Nanobody substitutions at the interface with a Granulicatella UPF0342 protein

The target, UPF0342 protein HMPREF0446_00817 from Granulicatella: MSNLYDTANQLERELRQSEEFAAVKSAFEAVQQSEEAKALFEEFRDMNAKFLQKQVNGEELTEEDSTYANDLYQKASSNEAIQTLMQAEQRLNTVMQDINRILTTSLQELYQ

The starting nanobody (VHH) binder: QVQLQESGGGLVQAGGSLRLSCAASGSSISNDTVGWYRQAPGKEREFVAAITSDGITRYRDSVKGRFTISRDNAKNTVYLQMNSLKPEDTAVYYCAALNPALLFLRVYWGQGTQVTVSS

Predicted starting complex, target first:
């Protein structure tokens, strides 16, 4: 018997087995093998944690925050392992956006 | 790459209204948080309003009740309705977008649109 939650769990299992997820996993493993790439990844993780904390506290990103994020993005995009992970993340995010669109279509059509 | 273009600025008398648009091209911003910022001459750029992908809005206290941010994902556009405008609202207005679900966060900015409120 299938219900919405069983179907959602099956979707998660299939997503985990997808080429897009495998690419993220492989690229992340390559990042962990390089001290430089690992340091850049950790700086991004730490920055995202700080920005999330600002959101939770009702604070907004400043122009200085945006500049820092974009400078870090530029620096990271020149690292081959990080660039591979960035591209893999974007492909997986596209899949996630497509799934979300499918899941929300009927409600969007209802409320037009 | 997302490209943002603001429009709808202009000259308006105090008490008037304007509607700003932030149109995105290159990629969808339906999953992005989009914010409006403004910068008056000689001052720092300041937050005005933001809307999340699921429609939660936030406003700078000085514009609450006068400004309304909204989004139309089908048109890939975010709007700022500005009512009861005051001379202190005079500034260049910028939109900015970011996708908070991505680890490798990047903030995209528009080029800005001038709003001038005369007394």
């Amino acid at each position: 018997m299938s219900n919405l939650y069983d179907t959602a769990n099956q979707l998660e299992r299939e997503l985990r087995q997808s080429e897009e997820f495998a690419a993220v996993k492989s690229a992340f493993e390559a990042v962990q093998q390089s001290e430089e790439a690992k340091a850049l990844f950790e700086e991004f993780r730490d920055m995202n944690a700080k920005f999330l904390q600002k959101q939770v506290n009702g604070e907004e990103l400043t122009e200085e925050d945006s500049t820092y994020a974009n400078d870090l993005y530029q620096k990271a995009s020149s690292n081959e392992a990080i660039q591979t992970l960035m591209q893999a993340e974007q492909r997986l995010n596209t899949v996630m956006q497509d799934i979300n669109r499918i899941l929300t279509t009927s409600l969007q059509e209802l409320y037009q | 790459q997302v490209q943002l273009q603001e429009s709808g600025g202009g000259l308006v008398q105090a008490g008037g209204s304007l509607r700003l648009s932030c149109a995105a091209s290159g990629s969808s911003i339906s999953n992005d948080t989009v914010g409006w910022y403004r910068q008056a001459p000689g001052k720092e750029r300041e937050f005005v309003a933001a809307i999340t992908s699921d429609g939660i809005t936030r406003y700078r206290d000085s514009v609450k009740g006068r400004f309304t941010i909204s989004r139309d994902n089908a048109k890939n556009t975010v709007y700022l309705q500005m009512n009861s405008l005051k001379p202190e609202d005079t500034a260049v207005y910028y939109c900015a977008a970011l996708n908070p679900a991505l680890l490798f966060l990047r903030v995209y900015w528009g080029q800005g649109t001038q709003v001038t409120v005369s007394s």

Residues are numbered sequentially along each chain, not by an antibody scheme. The target site combines a helical surface, including Phe41, Phe44, Tyr73, Met86 and Glu89, with a loop from Gly58 to Leu61. The binder's CDR3 lies against the helices, while its framework and CDR2 meet the loop. All structures and outcomes here are computed predictions, untested by experiment.

Trial 1. Q: The binder's Arg106, in CDR3, rests against target Tyr73. Is it true that R106H would impair recognition?

A: True, predicted recognition is greatly impaired, and no reliable pose emerges. Histidine may be too short and rigid to lie along the tyrosine ring as arginine does. Arg106 stays.

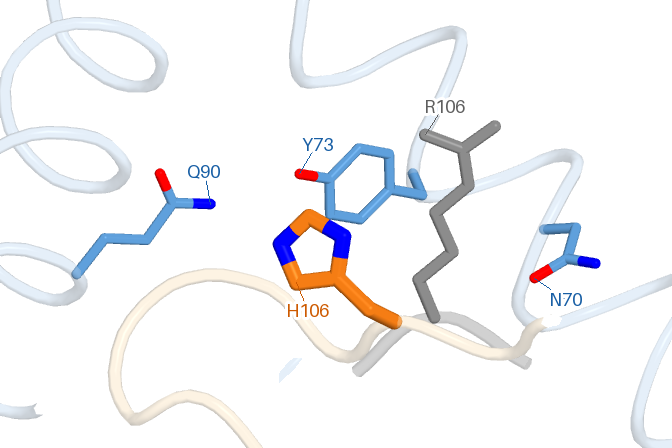
R106H laid onto the earlier pose, with the old side chain gray, the new one orange, and target Asn70, Tyr73 and Gln90 blue. These views use one predicted model apiece and draw its polar contacts as dashes; the text counts only contacts that most of the models share.

Trial 2. Q: CDR3's Phe104 sits among target Phe44, Tyr73, Ile82, Leu85 and Met86. Is F104T neutral as far as binding goes?

A: No, it is predicted to be highly detrimental, leaving the binder's placement uncertain. Small, polar threonine probably cannot fill this hydrophobic pocket. Phe104 is kept.

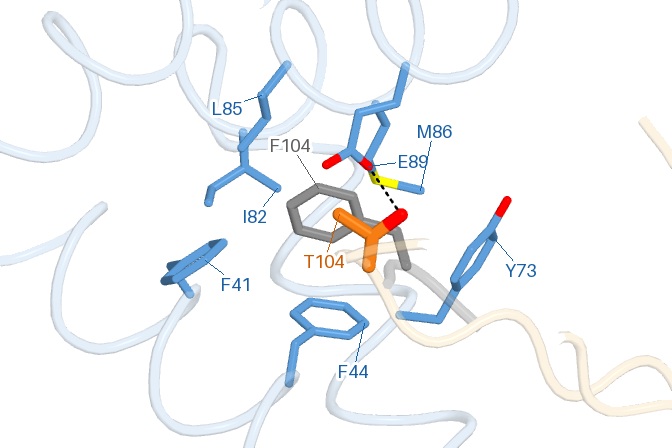
F104T with target Phe41, Phe44, Tyr73, Ile82, Leu85 and Met86.

Trial 3. Q: CDR3's Leu103 touches target Phe41, Phe44 and Arg45, and its backbone hydrogen-bonds to Asn48 and Glu89. With L103R, is binding tightened or loosened?

A: Tightened, by the look of the prediction, making this the best design so far. Arg103 keeps the Phe41 contact and Asn48 bond but leaves Phe44 and Arg45. At Glu89 it trades the backbone bond for packing and a salt bridge, which may explain the gain. Elsewhere, binder Arg58 gains contact with target Gly58, and binder Phe104 with Phe41. Binder Asn31 parts from target Gln97, and binder Leu102 from Glu89 and Asn93.

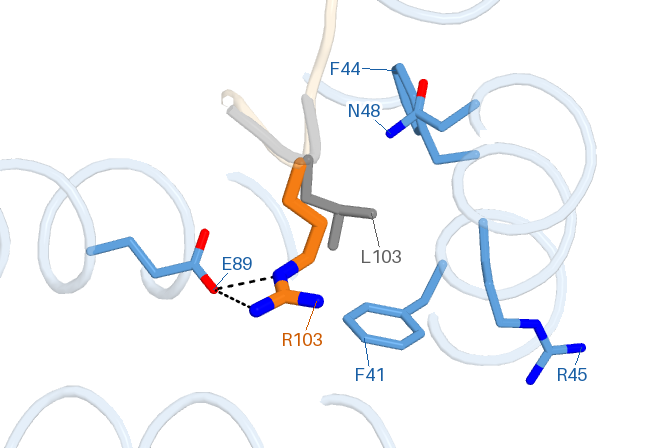
L103R with target Phe41, Phe44, Arg45, Asn48 and Glu89.

Trial 4. Q: The binder's Phe104 now touches target Phe41 along with the rest of its pocket. What's the verdict on F104E?

A: Unfavourable, with much weaker predicted binding and no dependable pose. Burying a negative charge among hydrophobic side chains, close to target Glu89, is likely costly. The substitution is dropped.

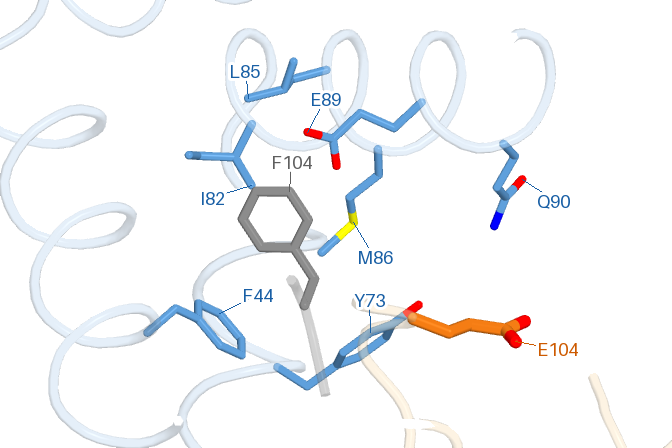
F104E laid onto the earlier pose, with target Phe44, Tyr73, Met86 and Glu89.

Trial 5. Q: The ring of binder Phe104 meets the target's aromatic Phe41, Phe44 and Tyr73. Is it true that F104M would impair recognition?

A: True, modelled recognition suffers severely, and no clear binding position remains. Methionine is hydrophobic but flexible, so the pocket seems to need the flat bulk of a ring as well. Phe104 remains.

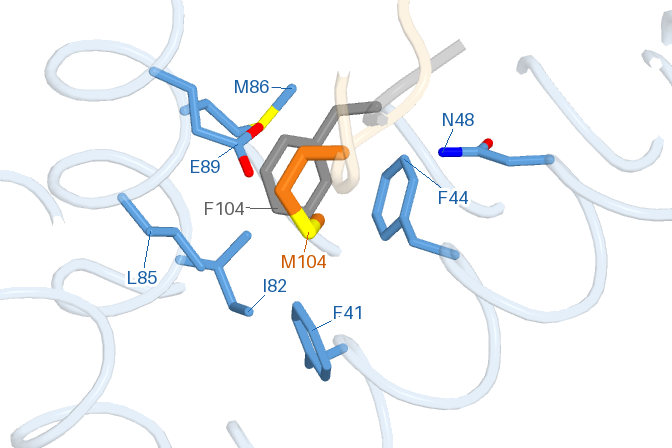
F104M with target Phe41, Phe44, Ile82, Leu85 and Met86.

Trial 6. Q: CDR3's Val107 presses against target Ser66, and its backbone hydrogen-bonds to Asn70. Is V107A a neutral change?

A: No, it is computed to be very detrimental, so Val107 stays. Alanine makes no lasting contact, and the binder shifts. Its Asn31, Thr33 and Tyr37 gain packing against target Gln97, Gln55 and Leu61, respectively. However, Tyr37 loses its hydrogen bond to the Leu61 backbone, and binder Arg45 loses its packing and salt bridge with target Glu63. Valine's branches may help hold the framework in register.

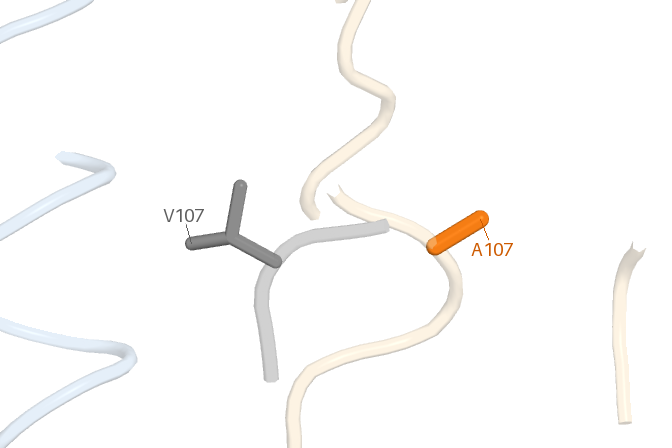
V107A, with the earlier binder laid onto the variant's pose.

Trial 7. Q: Binder Phe104 also covers the target's nonpolar Ile82, Leu85 and Met86. Does F104N tighten or loosen binding?

A: It loosens predicted binding sharply, with no trustworthy pose. A small amide would probably leave a cavity and find few hydrogen-bond partners there. Phe104 is retained.

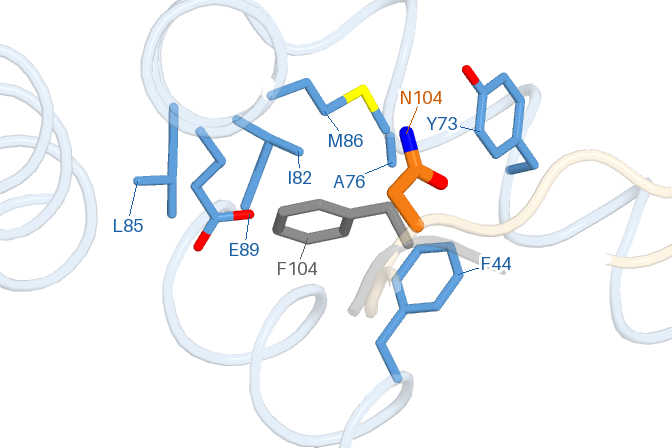
F104N laid onto the earlier pose, with target Phe44, Tyr73, Ile82, Leu85 and Met86.

Trial 8. Q: Binder Val107 sits against the target helix at Ser66 and Asn70. What's the verdict on V107H?

A: Strongly unfavourable for predicted binding, and the arrangement of the complex is uncertain. Histidine's ring may be too wide to let the backbone approach Asn70. Valine is kept.

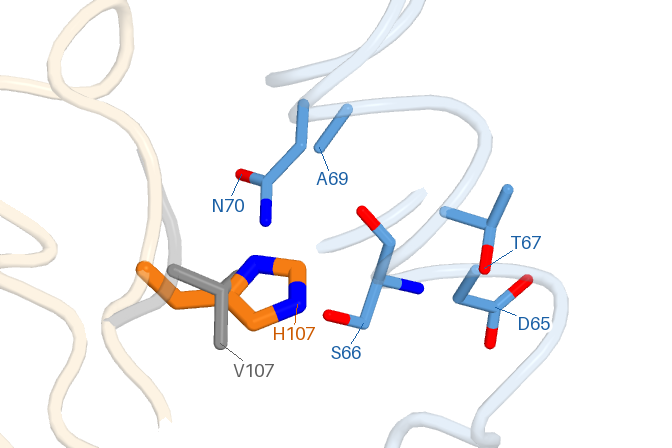
V107H laid onto the earlier pose, with target Ser66, Ala69 and Asn70.

Trial 9. Q: Binder Arg106 leans on target Tyr73. Is it true that R106Q would impair recognition?

A: True, recognition is expected to fall steeply, with no convincing pose. Glutamine is polar and flexible but shorter and uncharged, suggesting that reach or a positive charge beside the aromatic ring matters. Arginine stays.

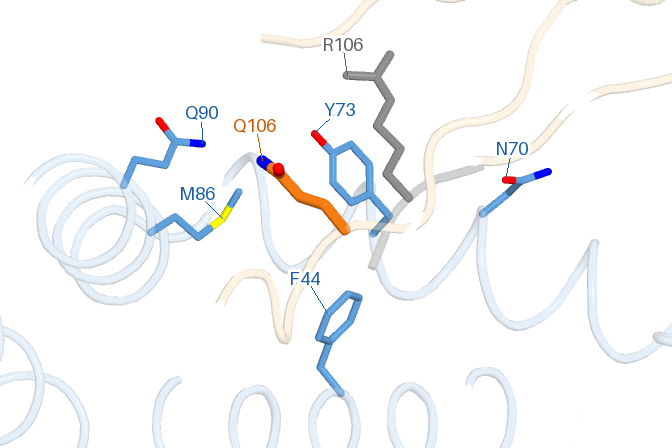
R106Q with target Phe44, Asn70, Tyr73, Met86 and Gln90.

Trial 10. Q: Binder Val107 contacts target Ser66 and Asn70. With V107K, is binding tightened or loosened?

A: Greatly loosened in the model, which cannot place the binder reliably. Although target Glu63 is nearby, long, charged lysine seems a poor replacement for compact packing. Val107 remains.

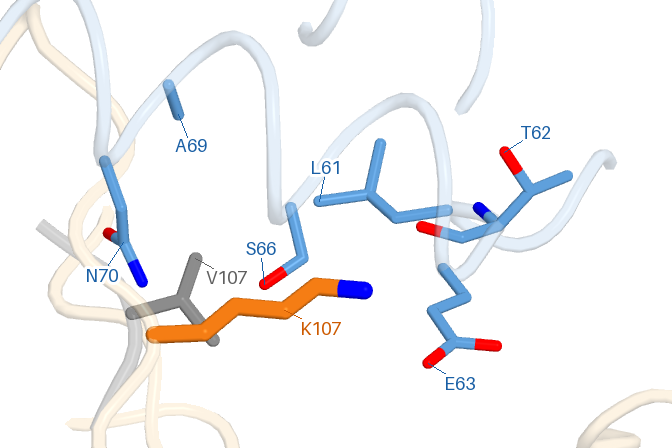
V107K laid onto the earlier pose, with target Leu61, Glu63, Ser66 and Asn70.

Trial 11. Q: Binder Arg106 has target Tyr73 as its packing partner. Is R106I neutral for binding?

A: No, the predicted loss is large, and the pose is unresolved. Hydrophobicity alone apparently cannot replace arginine's length and flat, charged tip. The substitution is discarded.

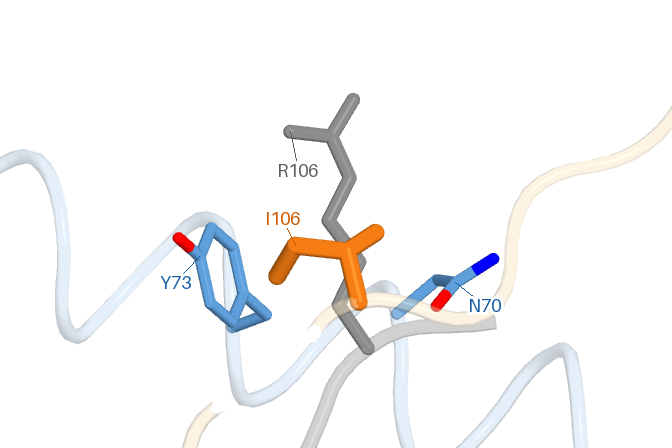
R106I laid onto the earlier pose, with target Asn70 and Tyr73.

Trial 12. Q: CDR2's Arg58 touches target Gly58 and hydrogen-bonds to the backbones of Gln55 and Gly58. What's the verdict on R58Y?

A: Unfavourable, with weaker predicted binding. Tyrosine finds no stable contact, probably because it lacks arginine's flexible reach and array of hydrogen-bond donors beside this acidic loop. Arg58 stays.

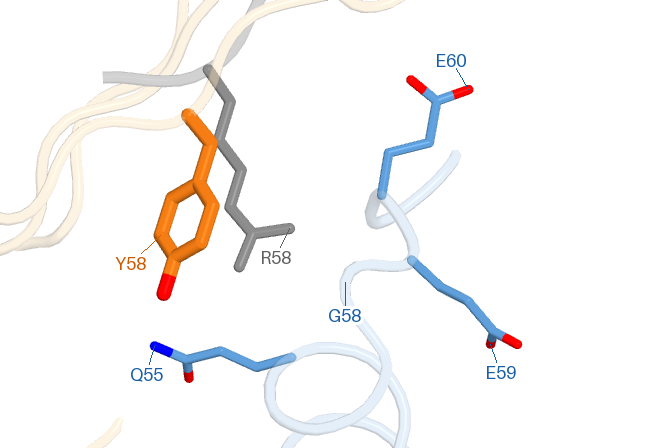
R58Y with target Gln55, Gly58, Glu59 and Glu60.

Trial 13. Q: Binder Arg103 touches target Phe41, forms a salt bridge with Glu89 and bonds to Asn48 through its backbone. Is it true that R103Y would impair recognition?

A: True, computed recognition is far poorer, with no well-defined pose. Since uncharged leucine also fits here, the bulky, rigid ring is a likelier cause than the lost charge alone. The best design so far is unchanged.

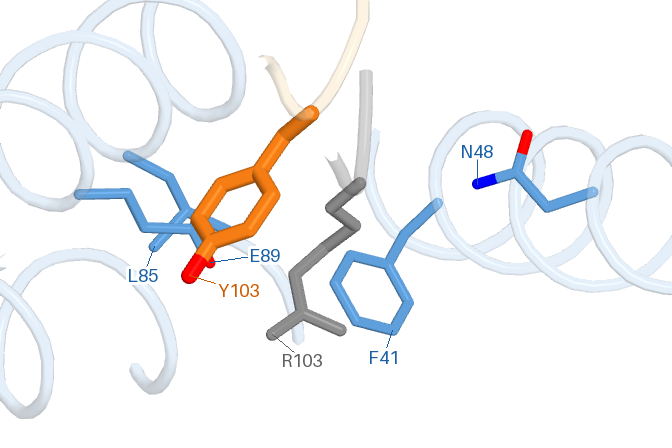
R103Y laid onto the earlier pose, with target Phe41, Asn48, Leu85 and Glu89.

Trial 14. Q: CDR3's Ala101 makes no consistent contact with the target. Is A101F a neutral change?

A: No, it is predicted to be severely detrimental, and no credible pose appears. The contacts do not explain this, though a large ring might distort CDR3 or crowd the target. Ala101 is kept.

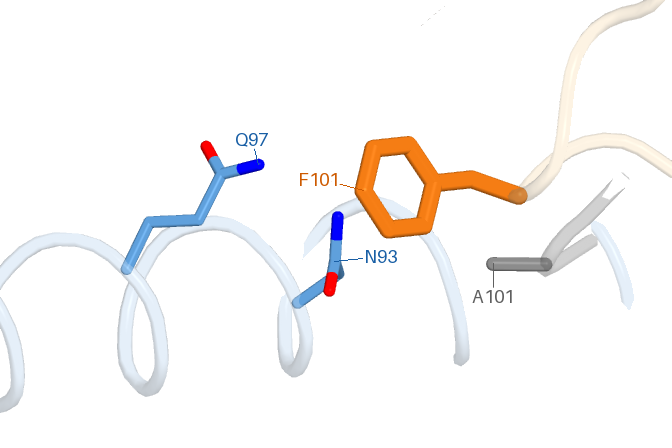
A101F laid onto the earlier pose, with target Asn93 and Gln97.

Trial 15. Q: CDR3's Leu98 only grazes Leu61 in the target's loop. With L98Y, is binding tightened or loosened?

A: Tightened, according to the prediction. Tyr98 settles against Leu61, its longer side chain plausibly closing a gap. It joins Arg103 in the best design so far.

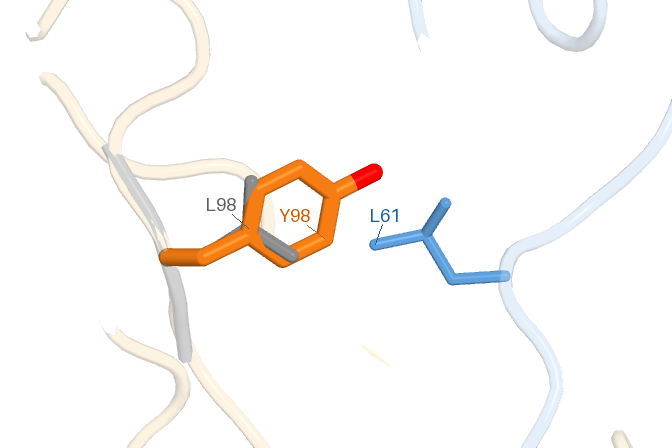
L98Y with target Leu61.

Trial 16. Q: Binder Arg103 still meets target Phe41 and Asn48 and pairs its charge with Glu89. What's the verdict on R103I?

A: Favourable: predicted binding improves, and the substitution is kept. Ile103 packs against Phe41 and Glu89, and its backbone bonds to both Asn48 and Glu89. Binder Asn31 regains target Gln97, and binder Leu102 regains Glu89 and Asn93. The salt bridge thus appears dispensable, perhaps because a compact, branched side chain seats CDR3 better.

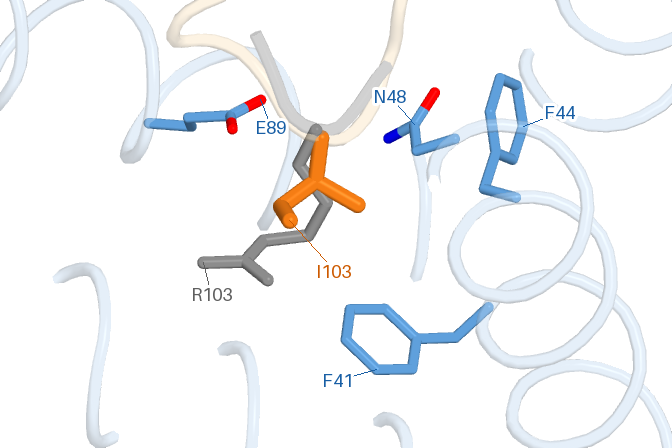
R103I with target Phe41, Phe44, Asn48 and Glu89.

The best design overall differs from the start by L98Y and L103I and is predicted to bind far better: QVQLQESGGGLVQAGGSLRLSCAASGSSISNDTVGWYRQAPGKEREFVAAITSDGITRYRDSVKGRFTISRDNAKNTVYLQMNSLKPEDTAVYYCAAYNPALIFLRVYWGQGTQVTVSS

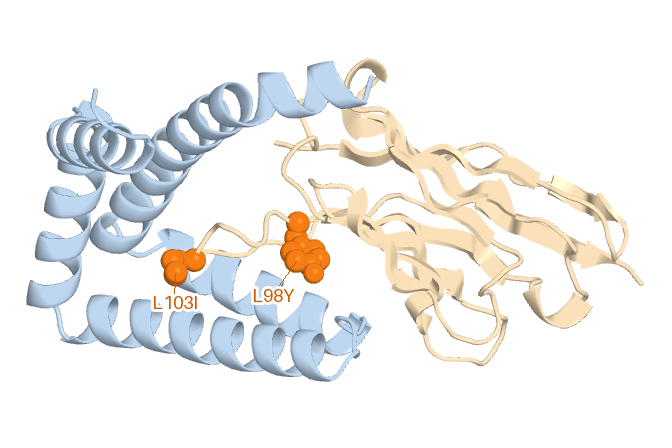
The final complex, with the target pale blue, the binder pale orange and side chains that differ from the start as orange spheres.

The predictions favour a binder anchored by CDR3. Phe104 fills the target's hydrophobic pocket, where threonine, glutamate, asparagine and even methionine fare far worse. Position 106 prefers long, positive arginine against target Tyr73 over histidine, glutamine or isoleucine. Position 107 suits valine at target Ser66, with smaller and larger replacements both strongly disfavoured. Isoleucine is the best residue tried at 103, combining close packing with backbone hydrogen bonds, and tyrosine at 98 reaches target Leu61.

Around this core, the predictions favour arginine over tyrosine at binder position 58, which in the final design bonds to the target's Gly58 backbone and forms a salt bridge with Glu60. Framework residues Tyr37, Arg45, Phe47 and Trp109 meet target Leu61, Glu63, Glu60 and Ser66, respectively, though no trial varies them. Added bulk is not a general advantage: the predictions argue against both phenylalanine at binder position 101 and tyrosine at 103.